Designing a minibinder against a Flavobacteriaceae lipocalin-like protein

The starting design is a 75-residue minibinder that lays two helices against a lipocalin-like domain-containing protein from Flavobacteriaceae. Every structure here, and every gain, loss or tie, is a computed estimate rather than a measurement.

Target sequence: MKSKFYILILILVTLSCNNDDDAQQNNDPTLNGSWSLVNVSGRLMGLDDDYDAGLITWTFNTETSQVIVSNLNVEFVVFDGLATGTYDYVLDSTNDIQTLTVENLTLDITTFENLQLILDEGIAADGFLLTFNK

Starting binder: SNVRKMTEEEIEDFLEKFKEFYEKKAKGLSREQLKYLFLLALKNYIRVLEQQTGVKIEVTEEEADRFFERFLKLI

The site consists mostly of target loops. On the binder's first helix, Phe14, Lys17 and Phe18 gather around the target's Phe76, while Phe21 meets its Leu47 and Val78. In the binder's connecting loop, Leu29 touches the target's Met45. The second helix runs past the target's Leu44, Asp126, Phe128, Val78 and Val74, with the binder's Arg47 and Gln51 making polar contacts farther along.

When you put R47P into the binder, predicted affinity falls. Arg47, on the second helix, forms a salt bridge with the target's Asp80 and rests against its Ala83. Proline keeps only the Ala83 contact, and despite gains elsewhere, the binder's Gln51 loses its hydrogen bond to the backbone of the target's Asn71. Proline lacks an amide hydrogen and may disturb the helix.

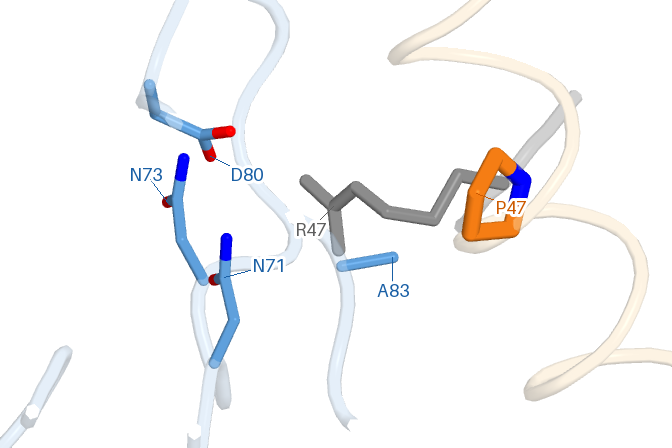
R47P near the target's Asn71, Asp80 and Ala83, with the old side chain gray, the new one orange and target residues blue. The close-ups each come from a single predicted structure, whose polar contacts are dashed; the text goes by what most predictions agree on, which may be fewer bonds.

Against the target, the L40I variant is predicted to perform on par with the starting design. Leu40, on the second helix, lies against the target's Val78 and Phe128. Isoleucine, a hydrophobe of the same size, keeps both and adds Phe79 without evident benefit. Leucine stays.

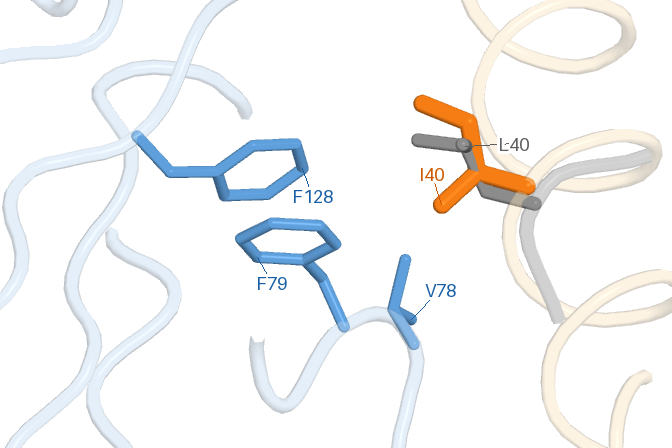
L40I with the target's Val78, Phe79 and Phe128.

In the F18M mutant, modelled binding is preserved. Methionine replaces the ring on the first helix and still meets the target's Phe76, so this contact apparently need not be aromatic. Two other binder residues pick up the target's Met45, but the change is not kept.

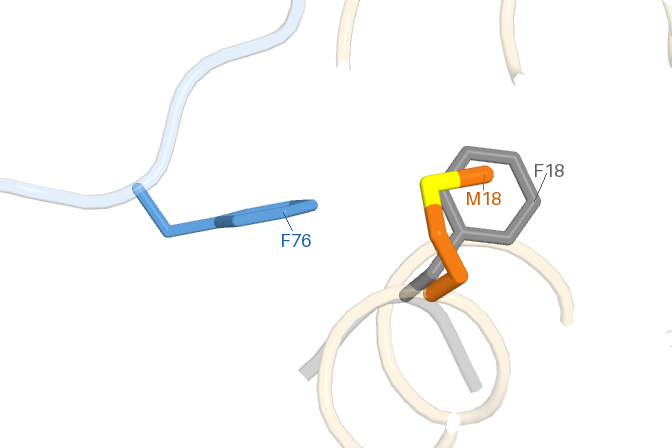
F18M beside the target's Phe76.

Introducing R47N into the binder raises its predicted affinity. Like proline, asparagine gives up the salt bridge to the target's Asp80 and retains Ala83. The bridge is therefore dispensable in the model, which suggests that proline's trouble lies in the backbone. The contacts do not explain the gain itself. This variant becomes the best design so far.

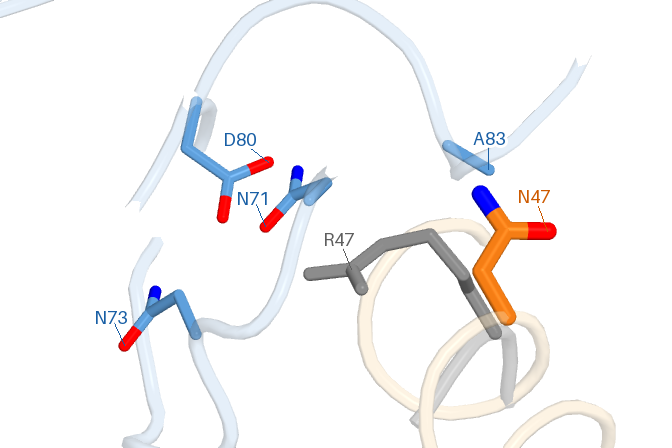
R47N near the target's Asn71, Asp80 and Ala83.

Once A41K is made, the computed interaction is severely undermined. Ala41, on the second helix, nestles against the target's Phe76 and Val78. With lysine there, no reliable bound arrangement emerges. A long, charged side chain probably cannot fit where a methyl group meets two hydrophobic residues.

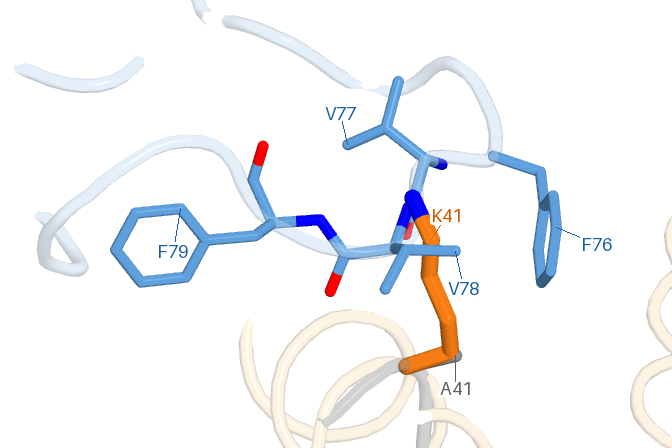
A41K laid onto the earlier design's pose, with the target's Phe76, Val77, Val78 and Phe79.

When you put L40Y into the binder, expected affinity drops. Tyrosine reaches the same target residues as isoleucine does: Val78, Phe128 and the added Phe79. Since one ties and the other loses, the likely difference is tyrosine's bulk or its polar hydroxyl in a greasy patch.

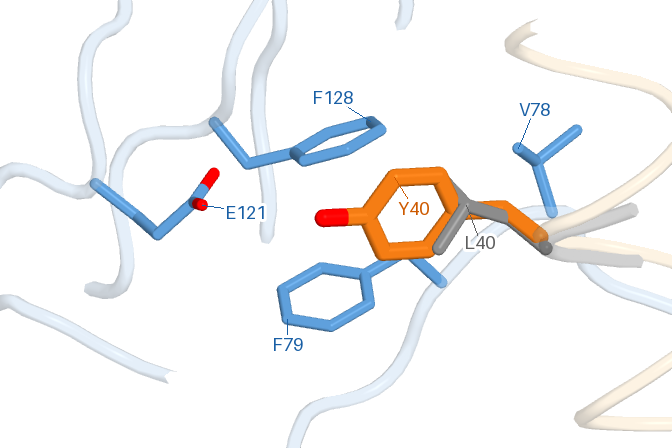
L40Y with the target's Val78, Phe79, Glu121 and Phe128.

The F21L variant is predicted to outperform the best design so far. Phe21, on the first helix, touches the target's Leu47, Phe76 and Val78 at this stage. Leucine keeps Phe76 and exchanges the other two for Met45, which the binder's Lys25 and Leu37 now also reach. The smaller hydrophobe may let the binder close around that methionine. F21L is carried forward with R47N.

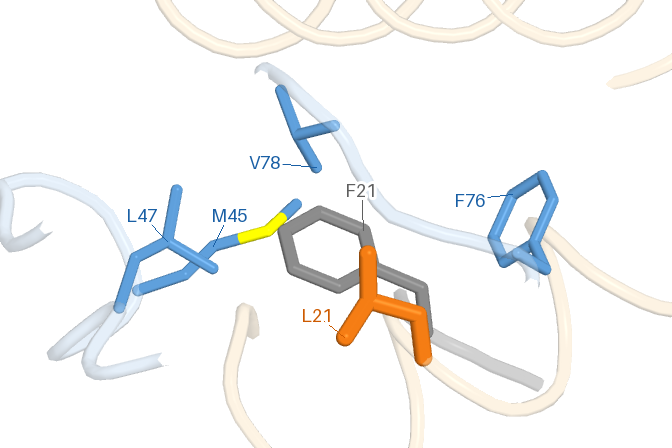
F21L among the target's Met45, Leu47, Phe76 and Val78.

In the K25Y mutant, modelled binding is diminished. Either side chain reaches the target's Met45 from the first helix. With tyrosine, however, the binder's Leu29 loses Met45, its Leu37 loses Val78, and its Gln51 loses a hydrogen bond to the target's Thr84. The rigid ring may displace neighbors that a flexible lysine accommodates.

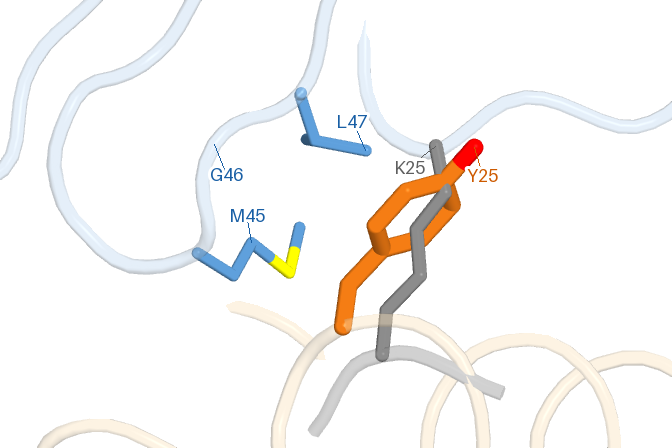
K25Y beside the target's Met45, Gly46 and Leu47.

Introducing L29E increases predicted affinity. Leu29, in the binder's loop, leans on the target's Leu44 and Met45. Glutamate lets go of Leu44 but stays against Met45 and hydrogen bonds to its backbone, while the binder's Lys27 also comes to touch Met45. A loop can expose backbone groups, and satisfying one plausibly outweighs the lost hydrophobic contact. L29E joins the best design so far.

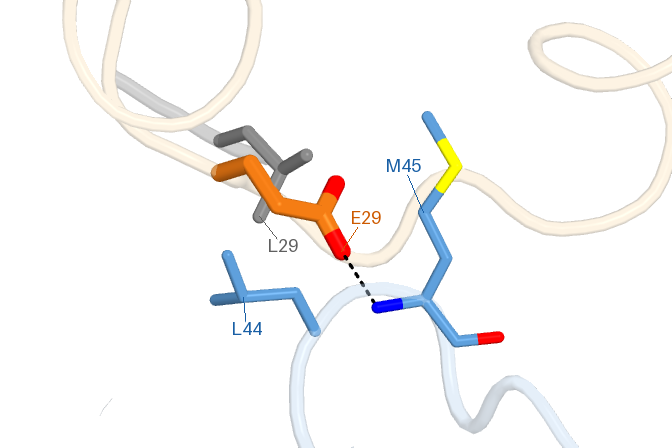
L29E with the target's Leu44 and Met45.

Once L21W is made, the computed interaction weakens. Tryptophan holds the target's Phe76 but trades Met45 for Val78, and the binder's Lys25 loses Met45 too. This resembles the earlier phenylalanine arrangement, supporting the idea that a large ring here keeps Met45 at a distance.

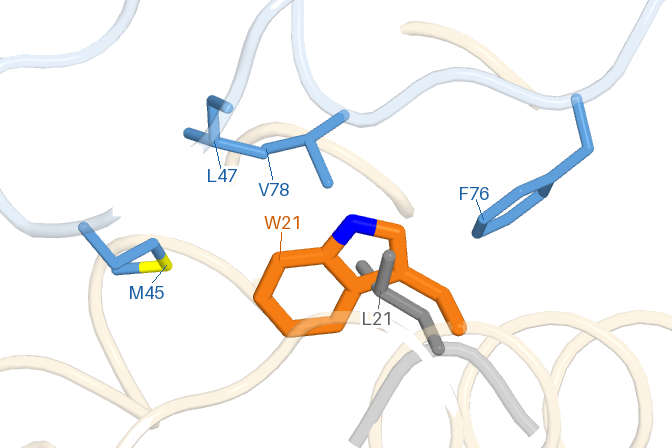
L21W among the target's Met45, Leu47, Phe76 and Val78.

When you put K27R into the binder, predicted affinity holds. Both residues are long and positively charged, and both touch the target's Met45 from the binder's loop. Arginine adds no new contact, and lysine is retained.

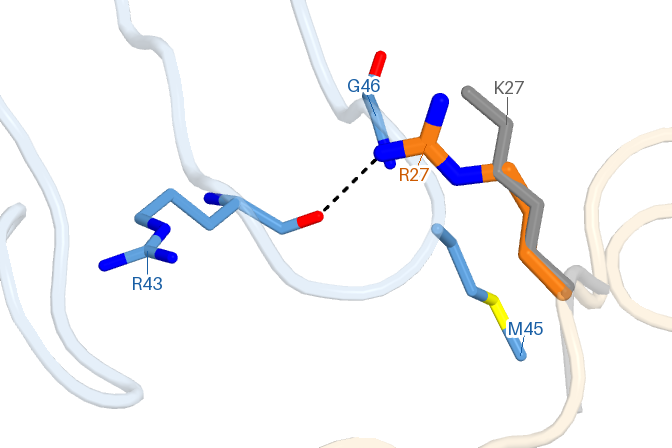
K27R near the target's Arg43, Met45 and Gly46.

Against the target, the L21Q variant is expected to do worse than the best design so far. Glutamine keeps the target's Met45 but loses Phe76, while the binder's Lys27 loses Met45 and its Leu40 loses Val78. Avoiding a ring is evidently not enough: the position seems to need a nonpolar side chain that spans Met45 and Phe76.

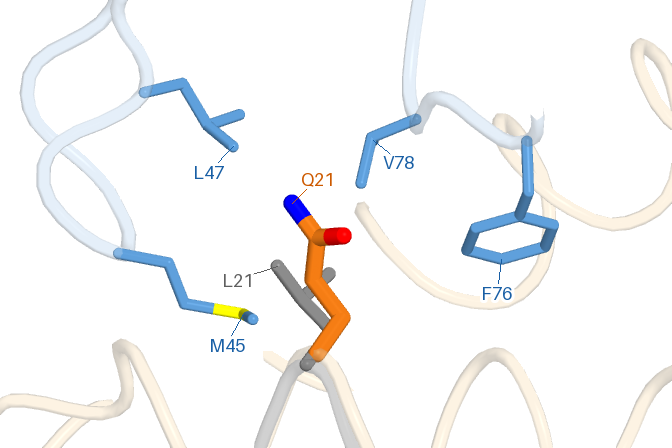
L21Q among the target's Met45, Leu47, Phe76 and Val78.

In the Y36K mutant, modelled binding is sharply diminished. Tyr36, on the second helix, lies against the target's Asp126. Lysine keeps that contact and adds a hydrogen bond to its backbone, but the binder's Gln33 loses its own hydrogen bond to Asp126, and Lys27 loses the target's Met45. The ring's broad surface may steady this region in a way that an opposite charge cannot.

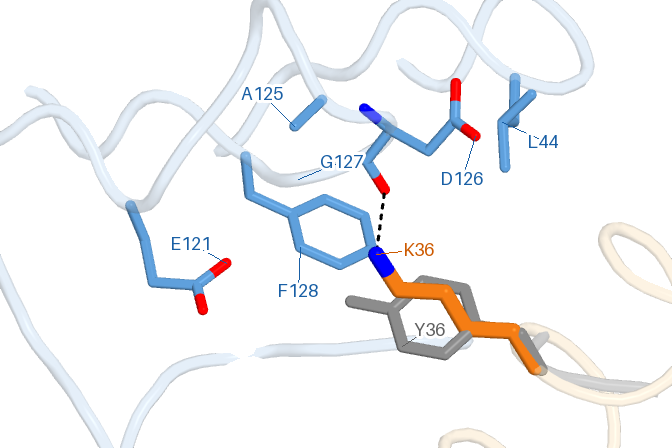
Y36K with the target's Leu44, Glu121, Asp126 and Phe128.

Introducing A41D greatly lowers predicted affinity. Besides fitting against the target's Phe76 and Val78, Ala41 here makes a backbone-to-backbone hydrogen bond with Val78. Aspartate, like lysine, leaves the model unable to place the binder with confidence. Both charges fare badly, probably because the space is tight and nonpolar, though these variants cannot separate size from charge.

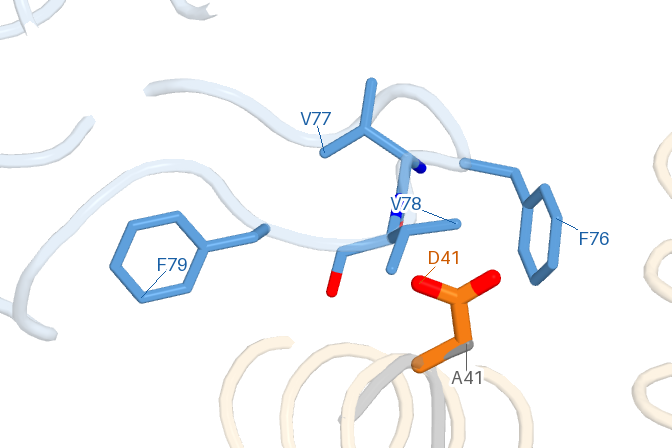
A41D laid onto the earlier design's pose, with the target's Phe76, Val77, Val78 and Phe79.

Once S1D is made, the computed interaction remains about as it is in the best design so far. Neither serine nor aspartate makes lasting contact with the target from the binder's N-terminus, so the added charge seems to matter little. Serine stays.

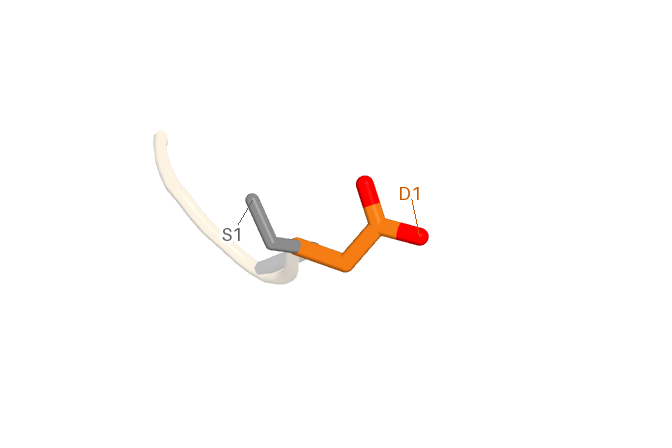
S1D, with no target residue close enough to be drawn.

When you put E29T into the binder, predicted affinity declines. Threonine only grazes the target's Met45 and loses glutamate's hydrogen bond to its backbone. The binder's Ala26 takes up a Met45 contact as Lys27 drops one. Threonine is polar but probably too short to do glutamate's job.

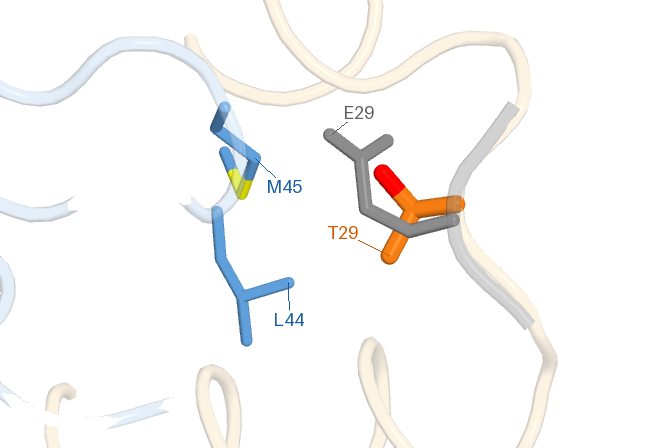
E29T with the target's Leu44 and Met45.

The best design overall carries R47N, F21L and L29E. It is predicted to bind far better than the start, and its interface is modelled with confidence.

Final binder: SNVRKMTEEEIEDFLEKFKELYEKKAKGESREQLKYLFLLALKNYINVLEQQTGVKIEVTEEEADRFFERFLKLI

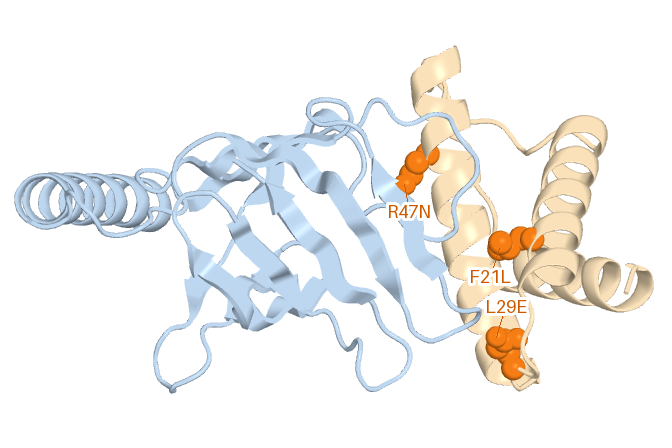
The whole final complex, with the target pale blue, the binder pale orange and the side chains changed from the start as orange spheres.

The predictions favor a binder that covers the target's Phe76 and Val78 while surrounding its Met45. On the binder, that means a small alanine at 41 and a medium aliphatic residue, leucine or isoleucine, at 40. Position 21 does best with leucine spanning Met45 and Phe76, and position 18 accepts either phenylalanine or methionine. Around Met45, the models prefer a flexible lysine at binder position 25 and a glutamate at 29 that reaches the target's backbone, with either lysine or arginine at 27. They favor tyrosine at 36, against the target's Asp126, and asparagine at 47, where no salt bridge is needed.

The predictions count most heavily against a charged residue at binder position 41 and lysine at 36. They also disfavor proline at 47, aromatic rings at 21, 25 and 40, glutamine at 21 and threonine at 29. Throughout, an added contact is a poor guide on its own, so check what a change does to the rest of the interface.